# Antibody Fv design against a *Vibrio vulnificus* VF530 family protein

The starting design was an antibody Fv whose heavy chain (HC) and light chain (LC) both rested on a mostly helical face of a VF530 family DNA-binding protein from *Vibrio vulnificus*. All structures and binding outcomes here were computed, not measured.

Target sequence: MFLQQSINQIFSILVRLQEHYGWEGLDREIQINCFYSNPSIKSSLKFLRRTQWARDKVEALYIDTFCR

Starting design: VH: EVQLQQSGAELVKAGASVKLSCPASGLTITDYTMHWVKQRPEQGLEWIGRIISRFGDTKFDPKFQGKATITADTSSNTAYLQLSSLTSEDTAVYYCARLYLGALDYWGQGTTLTVSS VL: DIQMTQSSSSFSVSLGDRVTITCKATEDLLLLWAWYQQKPGSAPRLLISGLRGLQTGVPSRFSGSGSGKDYTLSITSLQTEDVATYYCQQYEDYPLTFGGGTKLEIK

The two are predicted to dock like this:
């Protein structure tokens, strides 16, 4: 598994999604607690490092938003 | 080719309001967040706030809450900054800028606002 | 709020010098930092950011680095056109904040 490589990609994806939706919009699109409770890029990335299903949802939203 | 062509200098009386414009060309503002930055004479940069142009969602530095209003008009591809209850402390250059991936990569030339008593 | 501190308000420099400008944040920034150049009468210009790297059209003598709370902008062979004020900025958390600026002056 290329964990470090996928985390660097997810960082950019998360920043772009947060810029596009804001934290409230992102919470509406993906119901993950770190997007609701005191959200930040740092805390969200920390959760995404350890949580494959959350990374999959974030990547899918990015594709749906910018690649369709 | 990307240009943020800000409105010209303004001289406005204390107590009045002013609305500064930031028409964009070469980019579509609904794809980005638009930011406003204040710089008083011989001073540093202060972030005022931003708008997510597509959704109209705004966020401000607490120091500008109640002072500043940020809007976007998608039909004219223009962001706006409105400042109310002007005082001498509002005399400054005001920049608009586009944020992308965590950095302000395109800046307008700035609008000089002078507030007279 | 995250505060950004540039400890030196100005440097006296000579052409050809290696110049290093520092910025300290009150919280860790990861890649959400940037450096801007501003000349009198002009808007700031983005030079480099953690996430995007060196911007197109910025000379390769400029570099930025850092981790944790400590960040630097370096110029490896100062040219006359590099005489300006330099600002660091963070986007890790709202509100966005800038350092107080560091002005380079030719000695």
């Amino acid at each position: 598994m290329f964990l470090q490589q996928s985390i660097n990609q997810i960082f950019s994806i998360l920043v772009r999604l947060q810029e596009h939706y804001g934290w409230e919009g992102l919470d509406r699109e993906i119901q993950i607690n770190c997007f609701y409770s005191n959200p930040s890029i740092k805390s969200s990335l920390k959760f995404l490092r350890r949580t494959q299903w959350a990374r999959d949802k974030v990547e899918a939203l990015y594709i749906d938003t910018f690649c369709r | 080719e990307v240009q943020l062509q800000q409105s010209g200098a303004e001289l406005v009386k204390a107590g009045a309001s002013v609305k500064l414009s930031c028409p964009a060309s070469g980019l579509t503002i609904t794809d980005y967040t638009m930011h406003w930055v204040k710089q008083r004479p011989e001073q540093g940069l202060e972030w005022i706030g931003r708008i997510i142009s597509r959704f109209g969602d705004t966020k401000f530095d607490p120091k500008f809450q109640g002072k500043a209003t940020i809007t976007a008009d998608t039909s004219s591809n223009t962001a706006y900054l409105q400042l109310s209850s002007l005082t001498s402390e509002d005399t400054a250059v005001y920049y608009c800028a586009r944020l992308y991936l965590g950095a302000l990569d395109y800046w307008g030339q700035g609008t000089t606002l002078t507030v007279s008593s | 709020d995250i505060q950004m501190t540039q400890s030196s308000s100005s440097f006296s420099v000579s052409l050809g010098d290696r110049v290093t400008i520092t910025c300290k944040a009150t919280e860790d920034l990861l890649l959400l930092w940037a450096w801007y150049q501003q000349k009198p009468g002009s808007a700031p210009r983005l030079l480099i950011s953690g996430l995007r790297g060196l911007q197109t059209g910025v000379p390769s003598r400029f570099s930025g680095s850092g981790s944790g709370k400590d960040y630097t902008l370096s110029i490896t062979s100062l040219q006359t056109e590099d005489v300006a004020t330099y600002y660091c900025q963070q986007y890790e958390d709202y509100p966005l904040t800038f350092g107080g600026g560091t002005k380079l002056e030719i000695k």

Numbering is sequential along each chain. The HC loops covered target Arg16, Glu19, His20 and Tyr21, with the CDR-H3 backbone hydrogen-bonded to Glu19. Leucines in the LC lay over a hydrophobic patch formed by target Phe11, Val15 and Ile41, and the LC also reached target Lys42. Each variant was made from, and compared with, the best design so far, called the parent.

## 1. HC Gly102 and LC Asp28

This variant had serine in place of HC Gly102 and isoleucine in place of LC Asp28. The original residues hydrogen-bonded through their backbones to target Glu19 and Lys42, respectively. The mutations left predicted binding about as it was, and neither was kept.

The backbone bonds survived, probably because they depended little on these side chains. LC Glu27 gained a salt bridge to target Lys42, while LC Leu32 lost its packing against target Val15.

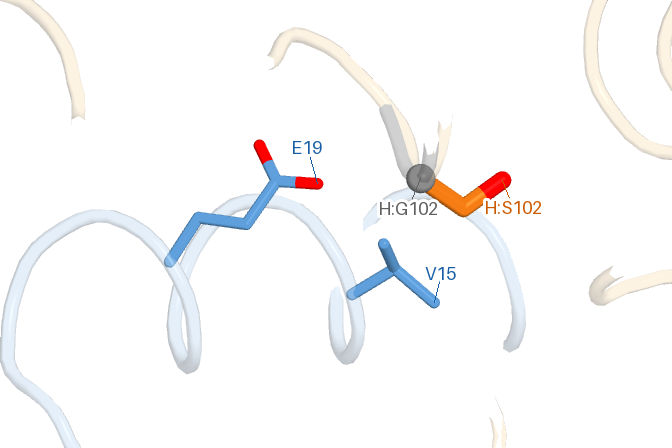
Serine (orange) in place of HC Gly102 (gray), with target Val15 and Glu19 in blue. The close-ups each come from a single predicted structure, whose polar contacts are dashed; some don't hold up in repeat predictions, and the text doesn't count them.

## 2. HC Tyr100, LC Leu30 and LC Glu92

Arginine went in place of HC Tyr100, which lay against target Arg16. Glycine replaced LC Leu30, which touched target Phe11 and Lys42, and aspartate replaced LC Glu92, also against Lys42. These mutations made predicted binding far weaker.

No reliable pose emerged. Repulsion from target Arg16 and lost cover over target Phe11 were both plausible causes.

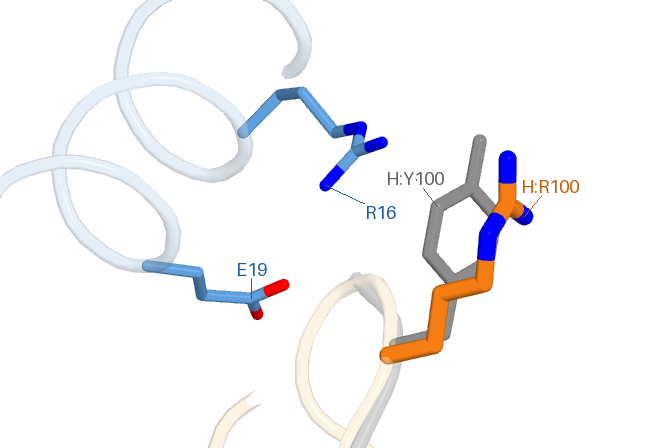
Arginine in place of HC Tyr100, with target Arg16 and Glu19.

## 3. HC Arg54 and HC Phe55

The variant carried asparagine in place of HC Arg54 and glutamine in place of HC Phe55. Both originals rested on target His20, and the phenylalanine also met target Tyr21. The computed verdict was that the pair destabilized binding.

HC Asn54 hydrogen-bonded to target His20, while HC Gln55 lay against target Tyr21 and bonded to its backbone. The new polar contacts apparently did not repay the packing lost at His20.

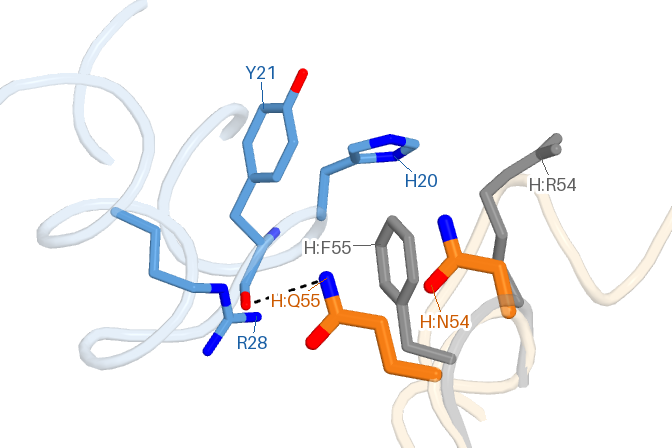
Glutamine in place of HC Phe55 and asparagine in place of HC Arg54, with target His20, Tyr21 and Arg28.

## 4. HC Arg54, HC Leu101 and LC Leu32

Tyrosine went in place of HC Arg54, next to target His20, and of LC Leu32, which touched target Phe11, Val15 and Ile41. Phenylalanine replaced HC Leu101, which contacted target Arg16 and Glu19. In this variant, predicted recognition of the target was far poorer.

The complex could not be modelled with confidence. Aromatic rings may have been too bulky for the leucine sites, though no mutation was tested alone.

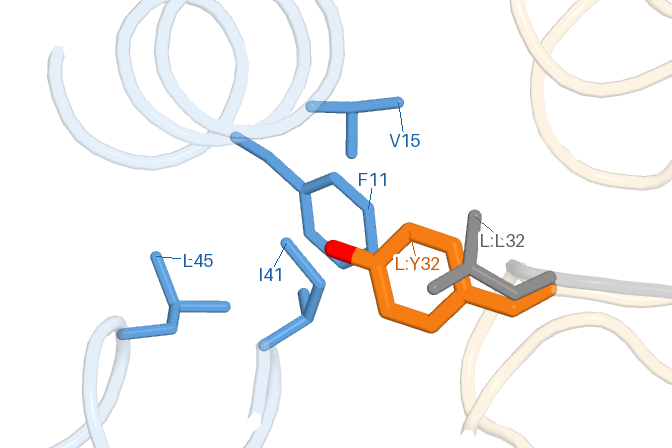
Tyrosine in place of LC Leu32, overlaid on the parent's pose, with target Phe11, Val15, Ile41 and Leu45.

## 5. HC Asp31, HC Ile52 and LC Leu31

Asparagine stood in place of HC Asp31, whose backbone bonded to target Arg16. Serine replaced HC Ile52, which grazed target Glu19 through Gly22, and glycine replaced LC Leu31, which lay on target Phe11. Modelled binding strength was lower than for the parent.

The bond to target Arg16 remained, but LC Gly31 hardly reached Phe11, and HC Ser52 only brushed target His20. LC Tyr91 also lost its hydrogen bond to target Gln18, and LC Glu92 its packing against target Lys42. Removing hydrophobic bulk probably loosened the fit.

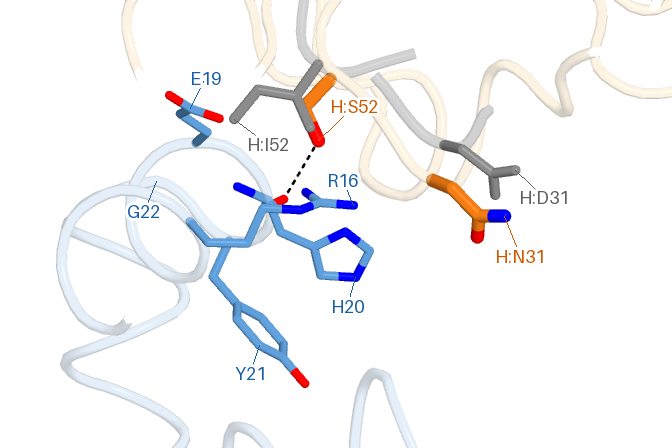
Asparagine in place of HC Asp31 and serine in place of HC Ile52, with target Arg16 and Glu19 through Gly22.

## 6. HC Tyr32 and HC Gly102

This variant had glutamate in place of HC Tyr32, which skimmed target Arg16, and arginine in place of HC Gly102, a backbone partner of target Glu19. The mutations were predicted to weaken binding greatly.

The pose was too uncertain to assign contacts. Since serine had been tolerated at HC position 102, arginine may have been too large there, despite a charge complementary to Glu19.

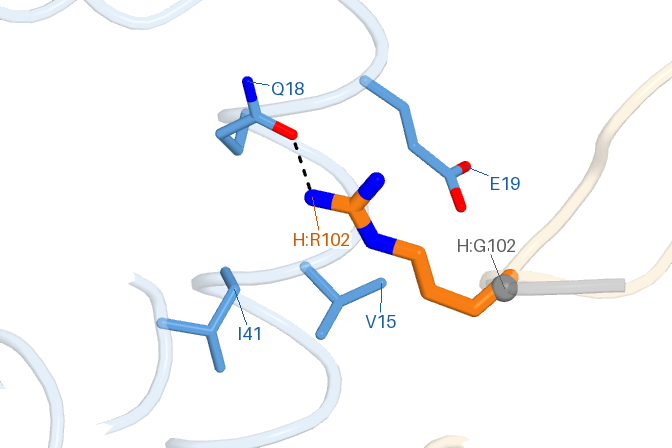
Arginine in place of HC Gly102, with target Val15, Gln18, Glu19 and Ile41.

## 7. HC Leu101, LC Glu27 and LC Glu92

Asparagine went in place of HC Leu101, which leaned on target Arg16 and bonded through its backbone to target Glu19. Glutamine replaced both LC Glu27, which grazed target Lys42, and LC Glu92, which lay against it. Together they made modelled binding much weaker.

HC Asn101 kept the backbone bond but lost the packing. Neither glutamine held target Lys42, and LC Asp28 lost its bond to it. Less nonpolar contact at target Arg16 and less negative charge near the lysine could both have contributed.

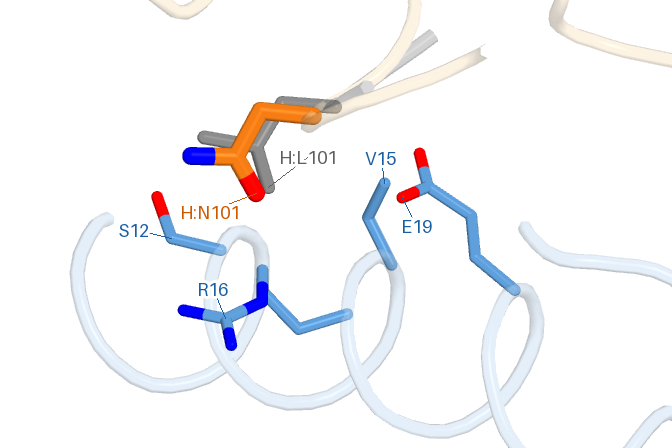
Asparagine in place of HC Leu101, with target Ser12, Val15, Arg16 and Glu19.

## 8. HC Tyr100 and LC Glu92

The variant carried phenylalanine in place of HC Tyr100 and leucine in place of LC Glu92, which had rested on target Arg16 and Lys42, respectively. The pair was predicted to stabilize binding, and this variant became the parent.

HC Phe100 stayed against target Arg16. LC Leu92 reached target Ile41 as well as Lys42, and LC Glu27 formed a salt bridge with that lysine. Wider hydrophobic coverage was a likely reason, although the mutations were not tested separately.

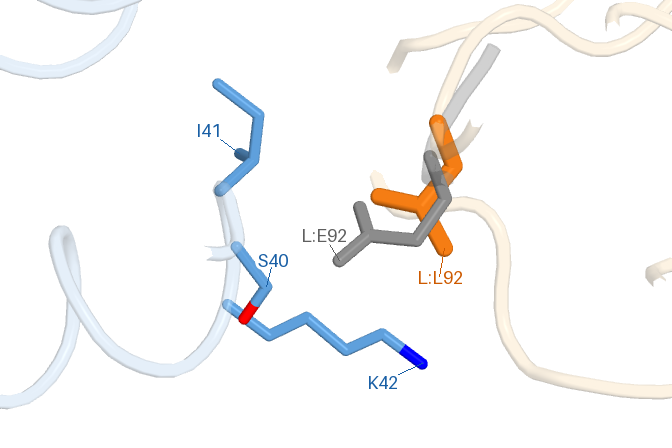
Leucine in place of LC Glu92, with target Ser40, Ile41 and Lys42.

## 9. HC Phe100, LC Asp28 and LC Leu30

Tyrosine returned in place of HC Phe100, beside target Arg16. Isoleucine replaced LC Asp28, whose backbone bonded to target Lys42, and threonine replaced LC Leu30, which spanned target Phe11 and Lys42. Computed recognition of the target was far poorer in this variant.

HC Tyr100 and LC Ile28 preserved the old contacts, but LC Thr30 held only target Phe11. The LC Glu27 salt bridge disappeared, as did LC Leu92's packing against target Ile41. A looser hold around target Lys42 may have been part of the cause.

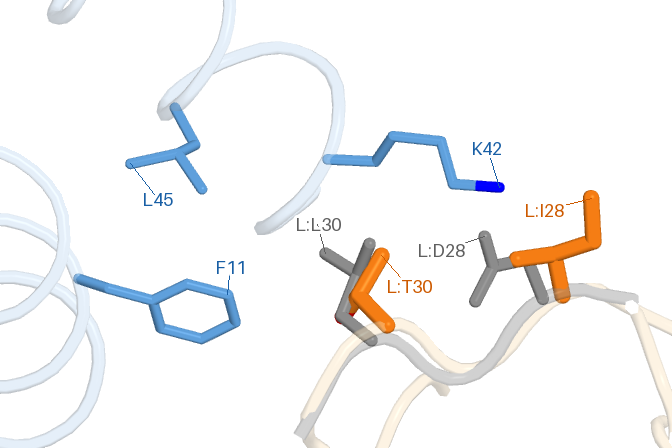
Threonine in place of LC Leu30 and isoleucine in place of LC Asp28, with target Phe11, Lys42 and Leu45.

## 10. HC Phe100 and LC Leu30

Leucine stood in place of HC Phe100, against target Arg16, and aspartate in place of LC Leu30, against target Phe11 and Lys42. Predicted binding strength was about level with the parent, which was retained.

HC Leu100 still met target Arg16 and LC Asp30 still met target Phe11. The same contacts were lost as in variant 9, so those losses alone did not explain that variant's large drop. Here, new packing of HC Leu101 against target Ser12 and Val15 may have compensated, as may aspartate's charge near target Lys42.

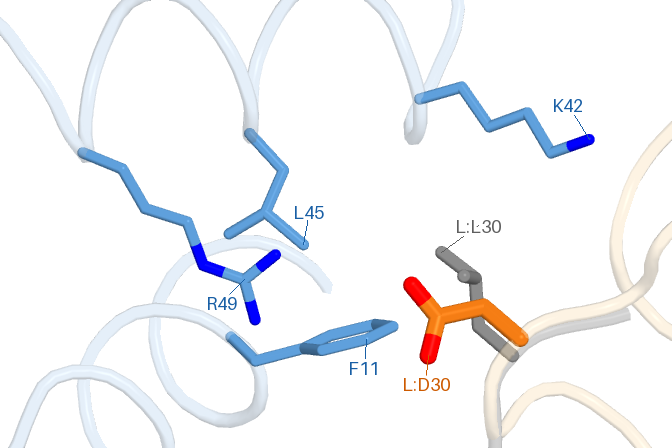
Aspartate in place of LC Leu30, with target Phe11, Lys42, Leu45 and Arg49.

## 11. HC Leu99 and HC Phe100

This variant had phenylalanine in place of HC Leu99, which lay on target Glu19, and asparagine in place of HC Phe100, which lay on target Arg16. The mutations sharply weakened modelled binding.

HC Phe99 still touched target Glu19, and HC Asn100 and Thr33 gained hydrogen bonds to it. However, HC Gly102 lost its bond, and HC position 100 no longer packed against target Arg16. Tyrosine, phenylalanine and leucine had all supplied that packing, suggesting a need for nonpolar bulk.

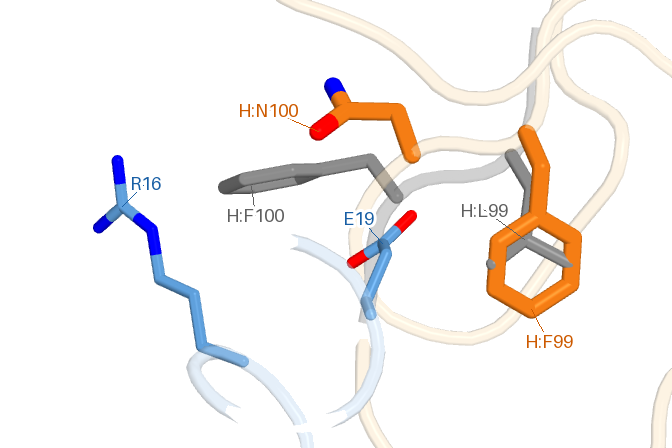
Asparagine in place of HC Phe100 and phenylalanine in place of HC Leu99, with target Arg16 and Glu19.

## 12. HC Thr28, HC Thr33 and HC Asp57

Aspartate went in place of HC Thr28, which had no stable contact, and serine in place of HC Thr33, which in this parent only grazed target Glu19. Asparagine replaced HC Asp57, which sat near the like charge of target Glu24. The mutations made little difference to predicted binding and were not kept.

HC Asp28 stayed out of contact, HC Ser33 still grazed Glu19, and HC Asn57 brushed target Tyr21, Gly22 and Glu24. Any relief of repulsion was apparently small or offset by the other mutations.

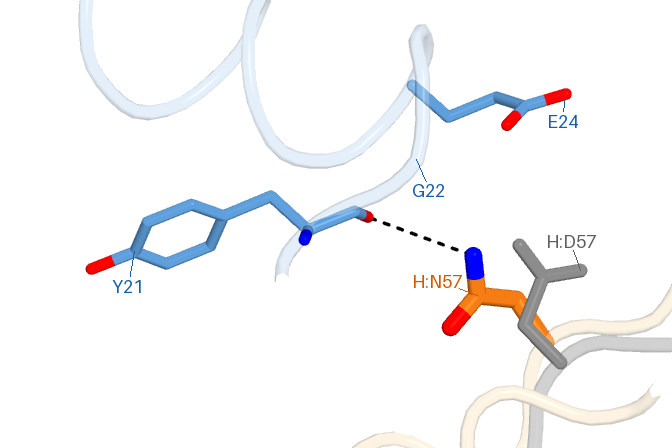
Asparagine in place of HC Asp57, with target Tyr21, Gly22 and Glu24.

## 13. HC Asp57, LC Leu51 and LC Tyr91

Asparagine again stood in place of HC Asp57, near target Glu24. Isoleucine replaced LC Leu51, which lay on target Phe11 and Val15, and serine replaced LC Tyr91, which had no persistent contact in this parent. The computed verdict was that the set stabilized binding, and all three mutations were carried forward.

LC Ile51 kept the same partners, LC Ser91 made no lasting contact, and HC Asn57 lightly touched target Glu24. HC Tyr32 and Arg54 settled against target Arg16 and His20, respectively. Removing the repulsion may have helped, but variant 12 suggested that the LC mutations also mattered, perhaps by adjusting how the Fv sat.

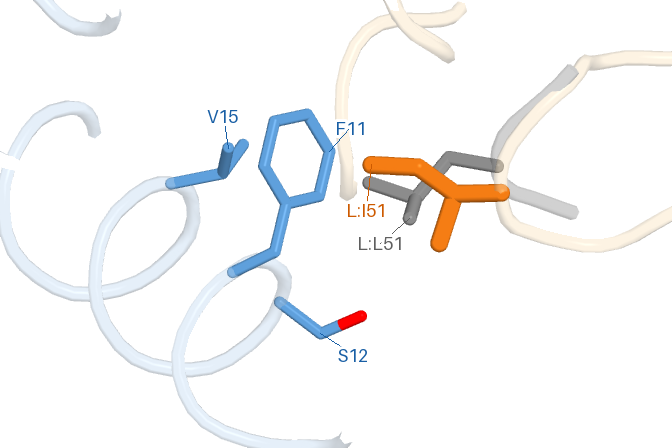
Isoleucine in place of LC Leu51, with target Phe11, Ser12 and Val15.

## 14. HC Leu101, LC Glu27 and LC Ile51

Methionine went in place of HC Leu101, which contacted target Arg16 and Glu19. Tyrosine replaced LC Glu27, the salt-bridge partner of target Lys42, and tryptophan replaced LC Ile51, on target Phe11 and Val15. In this variant, predicted recognition was poorer.

LC Trp51 hydrogen-bonded to target Ser12 and lay against Ser12, Val15 and Arg16, but left Phe11. HC Met101 kept only the backbone bond to target Glu19, and the salt bridge was gone. HC Asp31, Tyr32 and Arg54 also lost contacts, so the large ring may have displaced the HC.

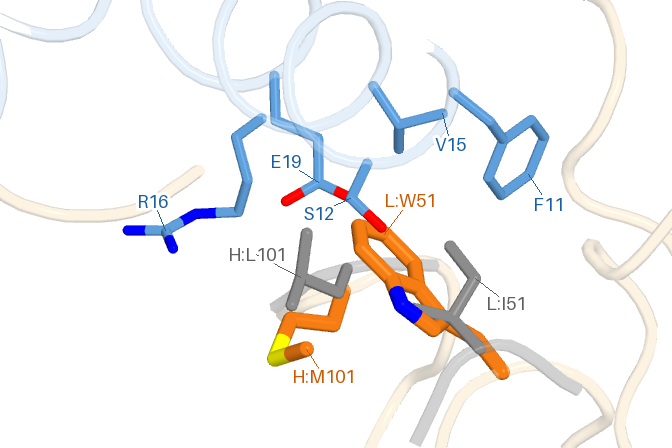
Tryptophan in place of LC Ile51 and methionine in place of HC Leu101, with target Phe11, Ser12, Val15, Arg16 and Glu19.

## 15. HC Asn57 and LC Leu92

The variant carried serine in place of HC Asn57, which skimmed target Glu24, and phenylalanine in place of LC Leu92, which covered target Ile41 and Lys42. Expected binding strength was lower than for the parent.

HC Ser57 made no stable contact. LC Phe92 touched only target Lys42, while LC Glu27, Asp28 and Leu30 all lost their hold on that lysine. The ring probably crowded them out.

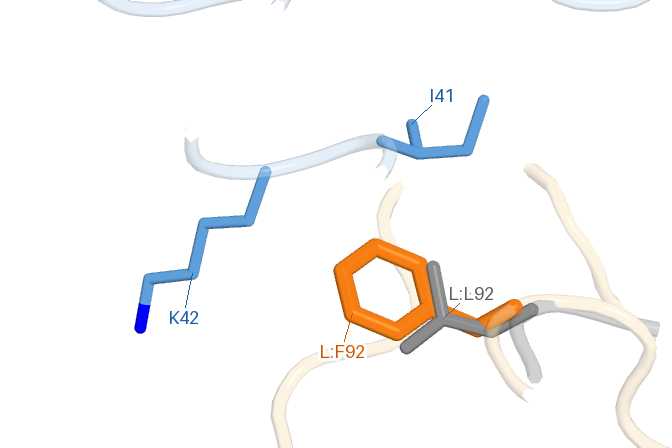
Phenylalanine in place of LC Leu92, with target Ile41 and Lys42.

## Final design

Variant 13 was the best overall, with predicted binding far better than the starting design's. It carried HC Phe100 and LC Leu92 from variant 8, together with HC Asn57, LC Ile51 and LC Ser91.

Final sequence: VH: EVQLQQSGAELVKAGASVKLSCPASGLTITDYTMHWVKQRPEQGLEWIGRIISRFGNTKFDPKFQGKATITADTSSNTAYLQLSSLTSEDTAVYYCARLFLGALDYWGQGTTLTVSS VL: DIQMTQSSSSFSVSLGDRVTITCKATEDLLLLWAWYQQKPGSAPRLLISGIRGLQTGVPSRFSGSGSGKDYTLSITSLQTEDVATYYCQQSLDYPLTFGGGTKLEIK

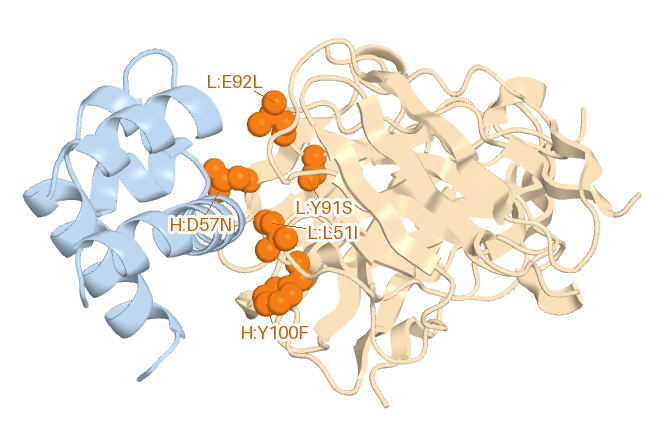
The final complex, with the target pale blue, the binder pale orange and the side chains that differ from the start as orange spheres.

## What the predictions favored

Mutations always came in groups, so preferences at single positions are inferences. On the LC, the predictions favored medium-sized aliphatic side chains over target Phe11, Val15 and Ile41: LC Leu30, Leu31, Leu32, Ile51 and Leu92, although one variant tolerated aspartate at position 30. Target Lys42 was held by an acidic side chain at LC position 27, the backbone of LC Asp28 and neighbouring leucines.

On the HC, they favored nonpolar bulk at positions 100 and 101 against target Arg16. Target Glu19 was engaged by HC Leu99 and the backbone of HC positions 101 and 102, with a small residue at 102. HC Arg54 and Phe55 covered target His20 and Tyr21, and neutral HC Asn57 suited the spot beside target Glu24.

The predictions argued against glycine at LC positions 30 or 31, large rings at LC positions 32, 51 or 92, and arginine at HC positions 100 or 102. They also disfavored trading HC packing residues for polar amides, even where new hydrogen bonds formed.